Redesigning a nanobody against a putative SAM-dependent methyltransferase

The target is a putative SAM-dependent methyltransferase from Desulfitobacteriaceae.

Target sequence: MTFSLTLGPRLQSVASLVPLGARLGDIGTDHAYLPIALVEGRKITQAVAVDVHEGPFQSALAAVKLRRLEEVIDVRFGDGLKPLKAGEVDVLTLAGMGGKTMLEIFKARPEVLDFVTDLIVQPQGGEGAVRLSLLNSRWLLKTEQLIKEEERIYTVMAFSREEGCNLADLTLMKDVWYQRLSSRILEGTRSAEYQTIIDKLVWHFGPLILEEHSNLLQENLADYCVMLKRRLEQMKQSNKSETLERIKEVSEELALVEGIIEWQ

Starting nanobody, numbered sequentially like the target: QVQLVESGGGLVQAGGTLKLSCAASGSSSSFLVFAWYRQAPGKQRELVASINRLDFTKYADSVKGRFTISKDNAENTLYLRMNSLKPEDTAVYYCKAILRLRGIVYAYWGQGTQVTVSS

The two are predicted to dock like this:
Amino acid sequence: MTFSLTLGPRLQSVASLVPLGARLGDIGTDHAYLPIALVEGRKITQAVAVDVHEGPFQSALAAVKLRRLEEVIDVRFGDGLKPLKAGEVDVLTLAGMGGKTMLEIFKARPEVLDFVTDLIVQPQGGEGAVRLSLLNSRWLLKTEQLIKEEERIYTVMAFSREEGCNLADLTLMKDVWYQRLSSRILEGTRSAEYQTIIDKLVWHFGPLILEEHSNLLQENLADYCVMLKRRLEQMKQSNKSETLERIKEVSEELALVEGIIEWQ
Amino acid sequence: QVQLVESGGGLVQAGGTLKLSCAASGSSSSFLVFAWYRQAPGKQRELVASINRLDFTKYADSVKGRFTISKDNAENTLYLRMNSLKPEDTAVYYCKAILRLRGIVYAYWGQGTQVTVSS
Repeated sequence: MTFSLTLGPRLQSVASLVPLGARLGDIGTDHAYLPIALVEGRKITQAVAVDVHEGPFQSALAAVKLRRLEEVIDVRFGDGLKPLKAGEVDVLTLAGMGGKTMLEIFKARPEVLDFVTDLIVQPQGGEGAVRLSLLNSRWLLKTEQLIKEEERIYTVMAFSREEGCNLADLTLMKDVWYQRLSSRILEGTRSAEYQTIIDKLVWHFGPLILEEHSNLLQENLADYCVMLKRRLEQMKQSNKSETLERIKEVSEELALVEGIIEWQ
Repeated sequence: QVQLVESGGGLVQAGGTLKLSCAASGSSSSFLVFAWYRQAPGKQRELVASINRLDFTKYADSVKGRFTISKDNAENTLYLRMNSLKPEDTAVYYCKAILRLRGIVYAYWGQGTQVTVSS
């Protein structure tokens, strides 16, 4: 029986970005569905699948055995890149984990990353920090995408050592937002202050995503505005000793996000 | 495959004018940013000017008011008009293009054109 596993939209987006012929390491593999689909679809011939949790590790072993792929998909128990030898993989996938956790994983085994040419990541939180940390480590951003799965919007990013935009390239795109949003600056706000907020927003939403004008971007921006409005309401009604400066900062951020929405 | 070819460099006296061109092969609708960079001997390559697909421009402080970046979308050509040239503008000038093709972002460089400003 030889039929392909069907991935959900989120993991299908990750799979689509894996280079043909990759020597794949799938970190936090859960059920190993991603490497299984890629091998059965003949995009890759082998993979290493890693999980740090006993349940997901056992599920991955069982799934690989059920599909008769034990000889080509090596399931390992361990934390991040620790079970890997340097040089055995040239592409890493990390999906469904926090951005801070991803960065800790990369920091723990730099010698493994020395042989890796592509990173495909789907962070859940800390998207801006992931972008900036990888760009500052001389990774190039190839693409970033929004994907909707079960009422949630996820960000998938692909980085390469060889193809894409570096930090300076993306900064050219980011800096245009200072001019685009100049009419949204609140009275008394200094140039450096609003630029810092704009930088935060651009790295949070994605410099390439912001240029694409998608319906999912519109939804993300609207949700962010709702969150900021609720935060402002809580601050104004709270007996906490919050400063007027914090209320001003959130109000400035809200005005700038509303400006991004209007520019769309 | 995109190729960028610069032209219009040369020797000019201080106070003079040059117009650089950069012809790009490929689809014009996929370009995100065009830019001019320059590199003087022994120095790092620096941004001179950039223009995005919606005609927003940025200039280095050292050239603001003297240089003008522009583009011709129909010809896929980037221009840099350089007025009131100074000896310190002497450098190799490079064209750079950032484009998106099928969702993937690429950055391309031209090979450069020499500009020499004599005192």

All structures and binding outcomes here are computed predictions, and none has been measured experimentally.

1. G103->H leaves predicted binding unchanged. This CDR3 position keeps its backbone hydrogen bond to target T143, and histidine adds a bond to target E212. The extra bond may only replace one made with water. The starting design remains the running best.

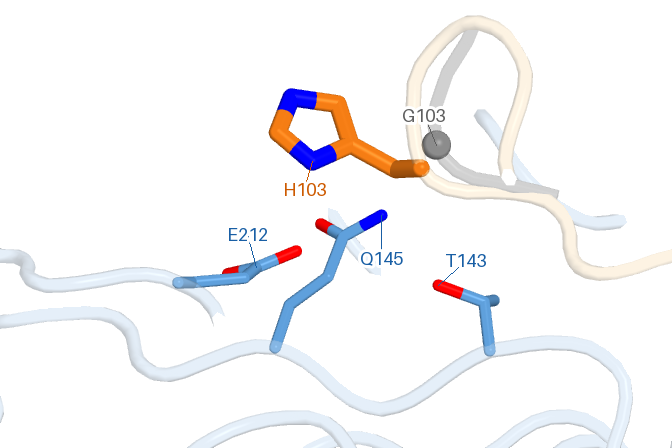
G103->H near target T143, Q145 and E212, with the old side chain gray, the new one orange and target residues blue. Only one of the repeated predictions is pictured each time, with dashes for its possible hydrogen bonds; some don't hold up in repeat predictions, and the text doesn't count them.

2. F56->I + V105->A + A107->V sharply reduces predicted binding and is discarded. In CDR2, isoleucine meets target Q179 but gives up the ring's contacts with V176 and R180. In CDR3, A105 loses the backbone hydrogen bond to target K142 and most of the packing on C165 and L208. V107 reaches target C165, apparently too little to offset two weakened hydrophobic patches.

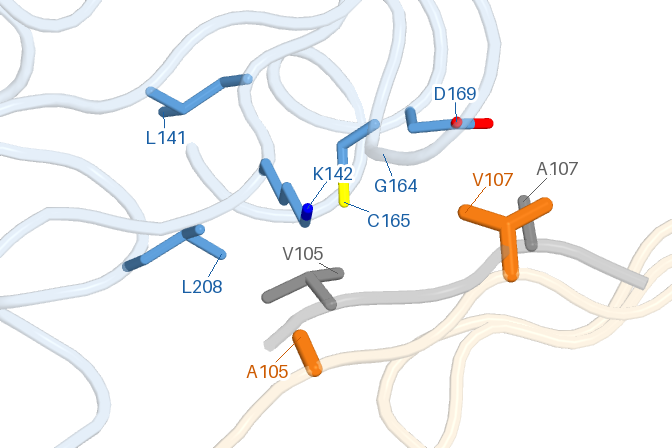
V105->A + A107->V near target K142, C165 and L208.

3. L32->S + A35->L + A107->L is far inferior by the score and is dropped. The variant cannot be placed reliably on the target, so its contacts are unknown. Removing the CDR1 leucine that rests against target M173, or crowding two alanine sites, could be responsible.

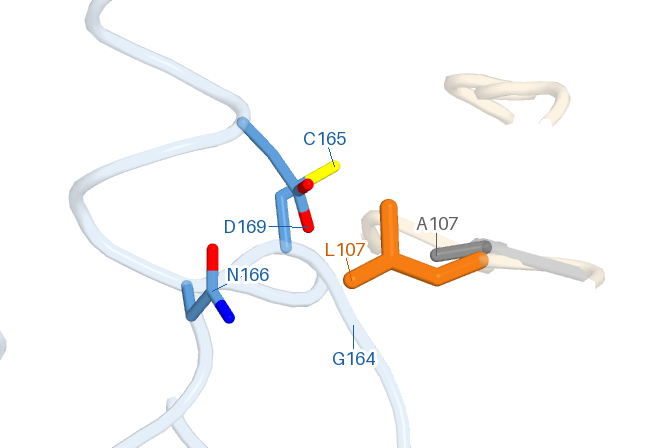
A107->L, overlaid on the earlier design's pose, near target G164, C165 and D169.

4. With I104->F, predicted affinity increases, giving a new running best. The CDR3 isoleucine lies against target K142 and T143; phenylalanine keeps both and also reaches L17. The larger hydrophobic side chain probably covers this patch more fully.

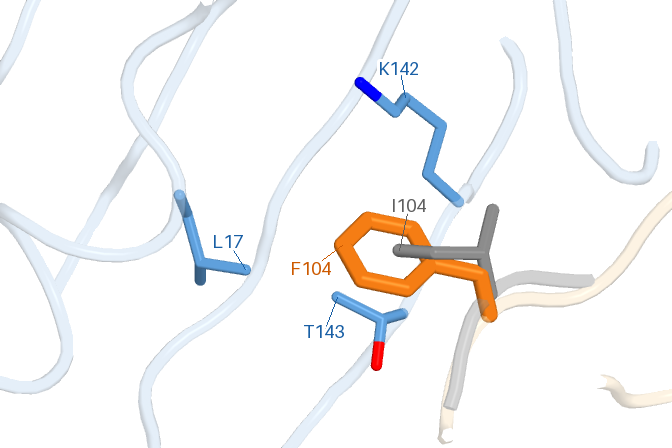
I104->F beside target L17, K142 and T143.

5. T57->A + K96->R + F104->W is predicted to be harmless, but is not kept. CDR2 position 57 only grazes target Q179 either way. In CDR3, arginine preserves the salt bridge to target D169, and tryptophan meets the same three residues as phenylalanine. These changes largely reproduce the existing chemistry.

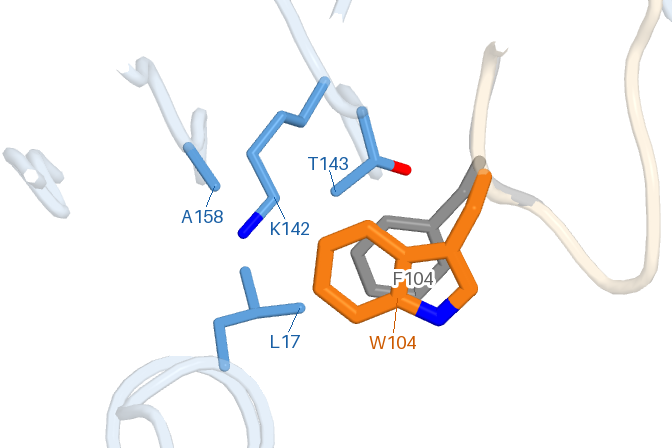
F104->W beside target L17, K142 and T143.

6. A107->K is predicted to be harmful and is set aside. The alanine only brushes target G164 and D169, whereas lysine forms a salt bridge with D169. The contacts alone do not explain the loss. Binder K96 already pairs with that aspartate, so a second positive charge may cost more than it returns.

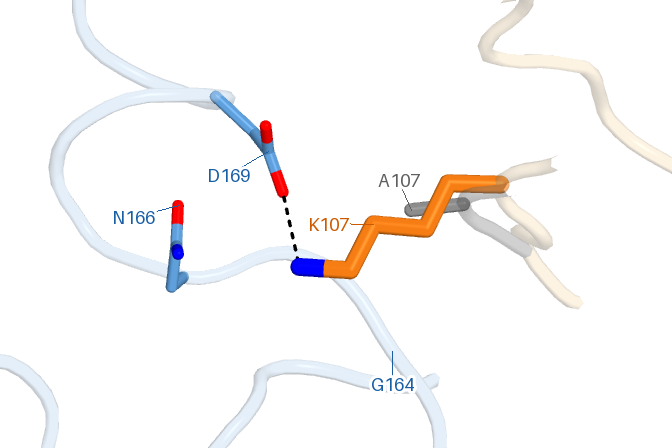
A107->K near target G164, N166 and D169.

7. R53->Y + R100->L improves predicted binding and becomes the running best. In CDR2, an arginine with little contact gives way to a tyrosine that lies against target V176 and R180 and hydrogen-bonds to the latter. In CDR3, L100 trades a salt bridge to target E212 and a hydrogen bond to the L208 backbone for packing against L208 and E211. Burying nonpolar surface may be worth more here than the ion pair, though neither change is tested alone.

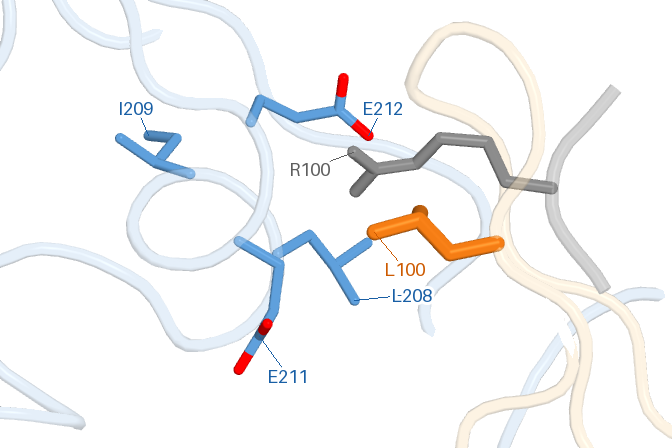
R100->L near target L208, E211 and E212.

8. Predicted affinity decreases with I98->T + F104->W, and the pair is rejected. W104 touches target L17, K142 and T143, but the smaller, polar T98 in CDR3 loses isoleucine's packing against D169 and M173. Binder V33, L47 and S50 also lose contact with target L172. Since tryptophan is tolerated in round 5, threonine is the likelier cause.

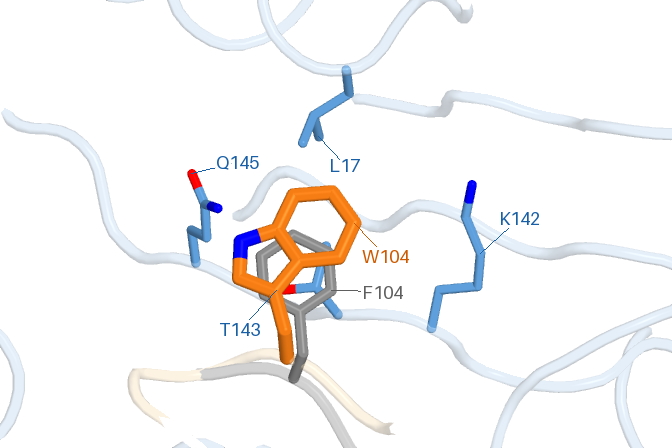
F104->W near target L17, K142, T143 and Q145.

9. N52->F + K58->Q + A107->V makes no difference to predicted binding, so the running best stands. In CDR2, F52 extends asparagine's contact with target V176 to M173 and E211, while Q58 exchanges a salt bridge with target D175 for a hydrogen bond to the L172 backbone. V107 settles against target C165. Added packing and the lost charge pair may cancel.

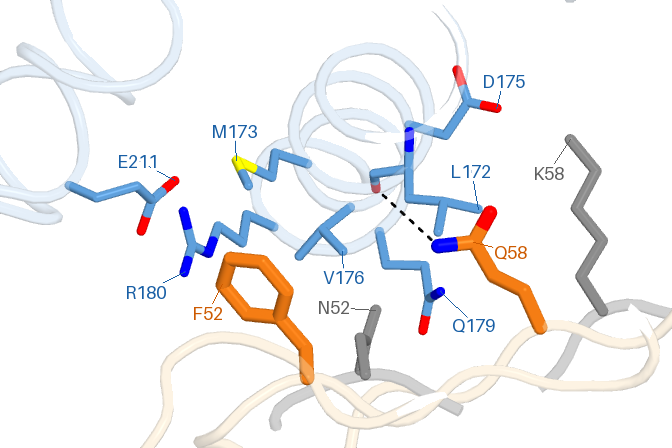
N52->F + K58->Q near target L172, M173, D175 and V176.

10. V33->I + K58->Q is inferior by the score and is not adopted. In CDR1, isoleucine touches target L172 and M173 just as valine does. Q58 again forfeits the salt bridge to target D175, and binder L100 loses contact with target L208. This fits a useful role for lysine at 58, although the bulkier I33 may contribute.

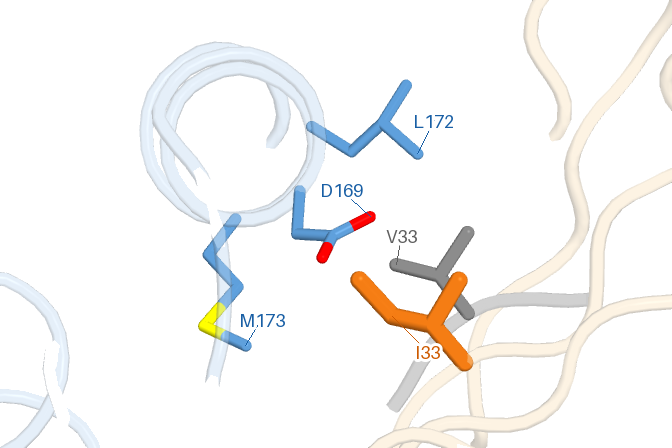
V33->I beside target D169, L172 and M173.

11. Predicted binding is reduced by Y53->E + L54->R, which is discarded. E53 forms a salt bridge with target R180, but gives up tyrosine's packing and sits close to the negative target E211. R54 reaches target W263, yet brings a positive charge to a CDR2 site near R180. Lost packing and charge repulsion plausibly outweigh the new contacts.

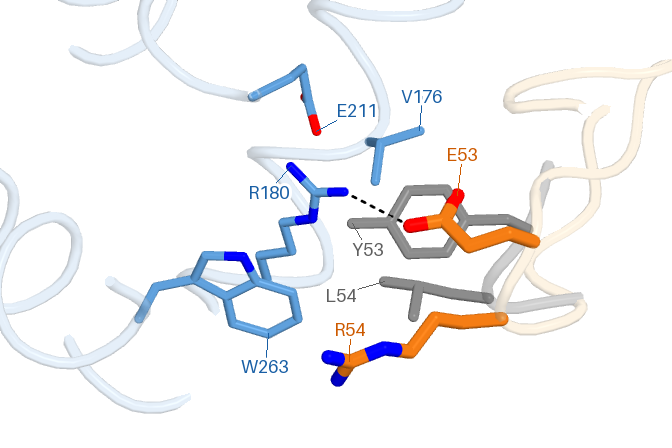
Y53->E + L54->R near target V176, R180, E211 and W263.

12. N52->F + L54->D + A107->V is superior by the score and becomes the running best. F52 spreads over target L172, M173 and V176, as binder V33 and L47 lose their contacts there, and V107 meets target C165. Replacing a loosely engaged leucine, D54 forms a salt bridge with target R180 and lies against W263. Round 9 shares F52 and V107, so the difference probably comes from adding D54, retaining K58, or both.

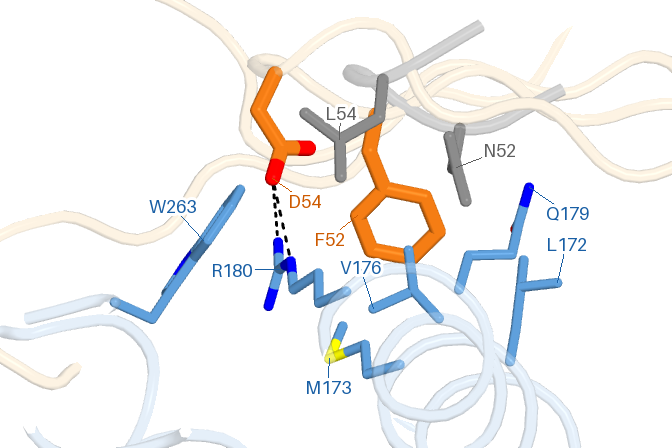
N52->F + L54->D near target L172, M173, V176, R180 and W263.

13. R102->K + F104->M leaves predicted affinity where it was and is not carried forward. CDR3 position 102 only skims target E212 with either basic residue. Methionine keeps target T143 and contacts K142 in place of L17, suggesting that a long, flexible hydrophobic side chain can stand in for the ring.

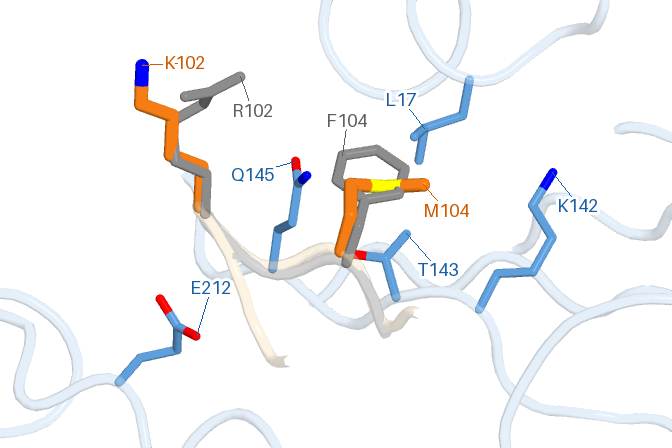
R102->K + F104->M near target L17, K142, T143 and E212.

14. F56->L + F104->Y is predicted to be harmless, and the running best stays. L56 holds target V176 and R180 but releases Q179 and W263; binder Y53 takes up contact with W263 as D54 loses it. Y104 meets target L17 and T143 as phenylalanine does. Both sites appear to tolerate related side chains that preserve their central contacts.

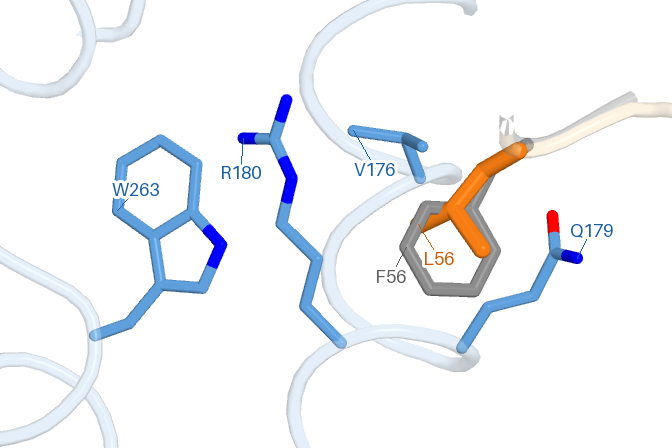
F56->L near target V176, Q179, R180 and W263.

15. With L32->M + D54->L, predicted affinity decreases, and neither change is kept. M32 retains target M173 but loses E211. L54 makes no stable contact, surrendering both the salt bridge to target R180 and the contact with W263. This supports a role for the aspartate without isolating it.

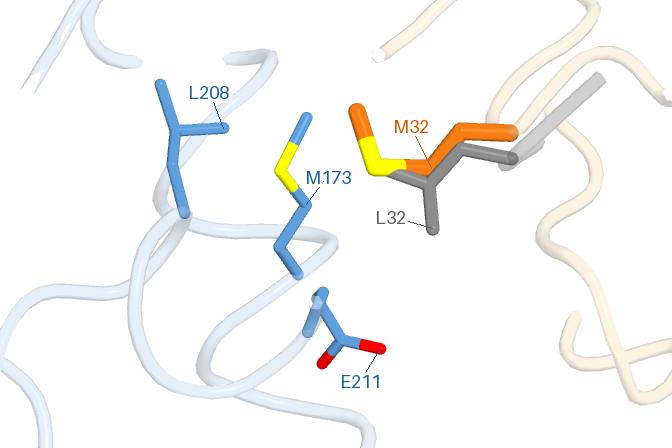
L32->M near target M173, L208 and E211.

16. Predicted binding is unchanged by T57->S, which is not adopted. The hydrogen bond to target Q179 comes from the binder's backbone and survives, so threonine's methyl group seems dispensable.

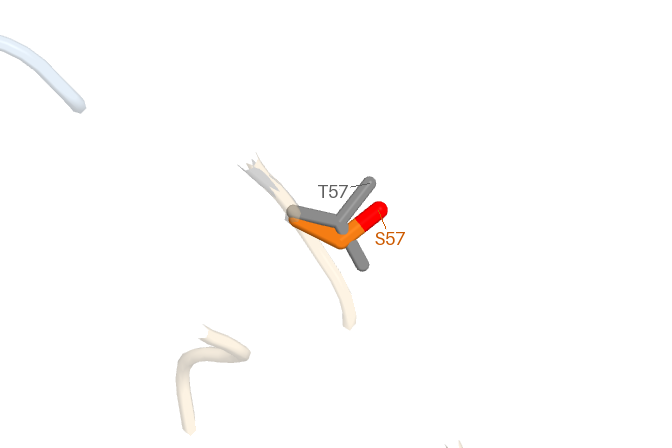
T57->S, with no target residue close enough to be drawn.

The overall best is the design from round 12, carrying N52->F + R53->Y + L54->D + R100->L + I104->F + A107->V. It is far superior to the start by the score, and its interface is predicted with confidence.

Final sequence: QVQLVESGGGLVQAGGTLKLSCAASGSSSSFLVFAWYRQAPGKQRELVASIFYDDFTKYADSVKGRFTISKDNAENTLYLRMNSLKPEDTAVYYCKAILLLRGFVYVYWGQGTQVTVSS

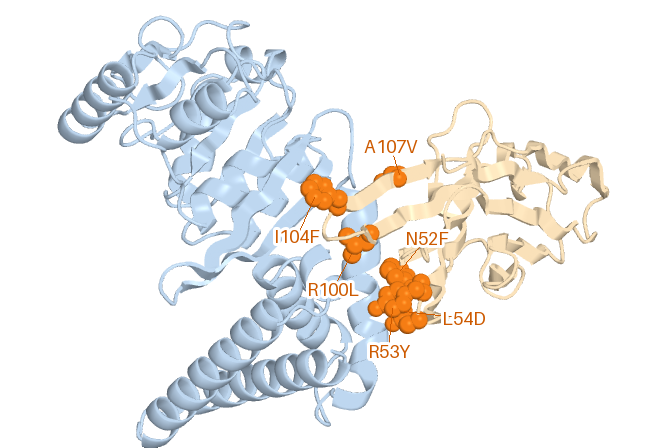
The final complex, with the target pale blue, the binder pale orange and side chains that differ from the start as orange spheres.

Against this target, the predictions favor broad hydrophobic coverage with a few well-placed charges. On the target helix bearing L172, M173, V176 and R180, they favor binder L32 and I98, aromatic residues at 52 and 53, and phenylalanine or leucine at 56. Three salt bridges border this patch: binder D54 to target R180, K58 to target D175, and K96 to target D169, where arginine also appears acceptable.

In CDR3, the predictions favor leucine at 100 against target E211 and E212, and a large hydrophobic residue at 104 beside target T143. Binder V105 pairs its backbone with target K142 and fills the space by C165 and L208, while a small nonpolar residue suits 107. Binder positions 57, 102 and 103 tolerate the changes tried.

The predictions disfavor lysine at binder position 107 and combinations that shrink 32, 98 or 105, remove the charge at 54, or put glutamate at 53 with arginine at 54. Losing the charge at 58 also looks costly. Most of these preferences are inferred from grouped changes, and a new salt bridge alone does not ensure better predicted binding.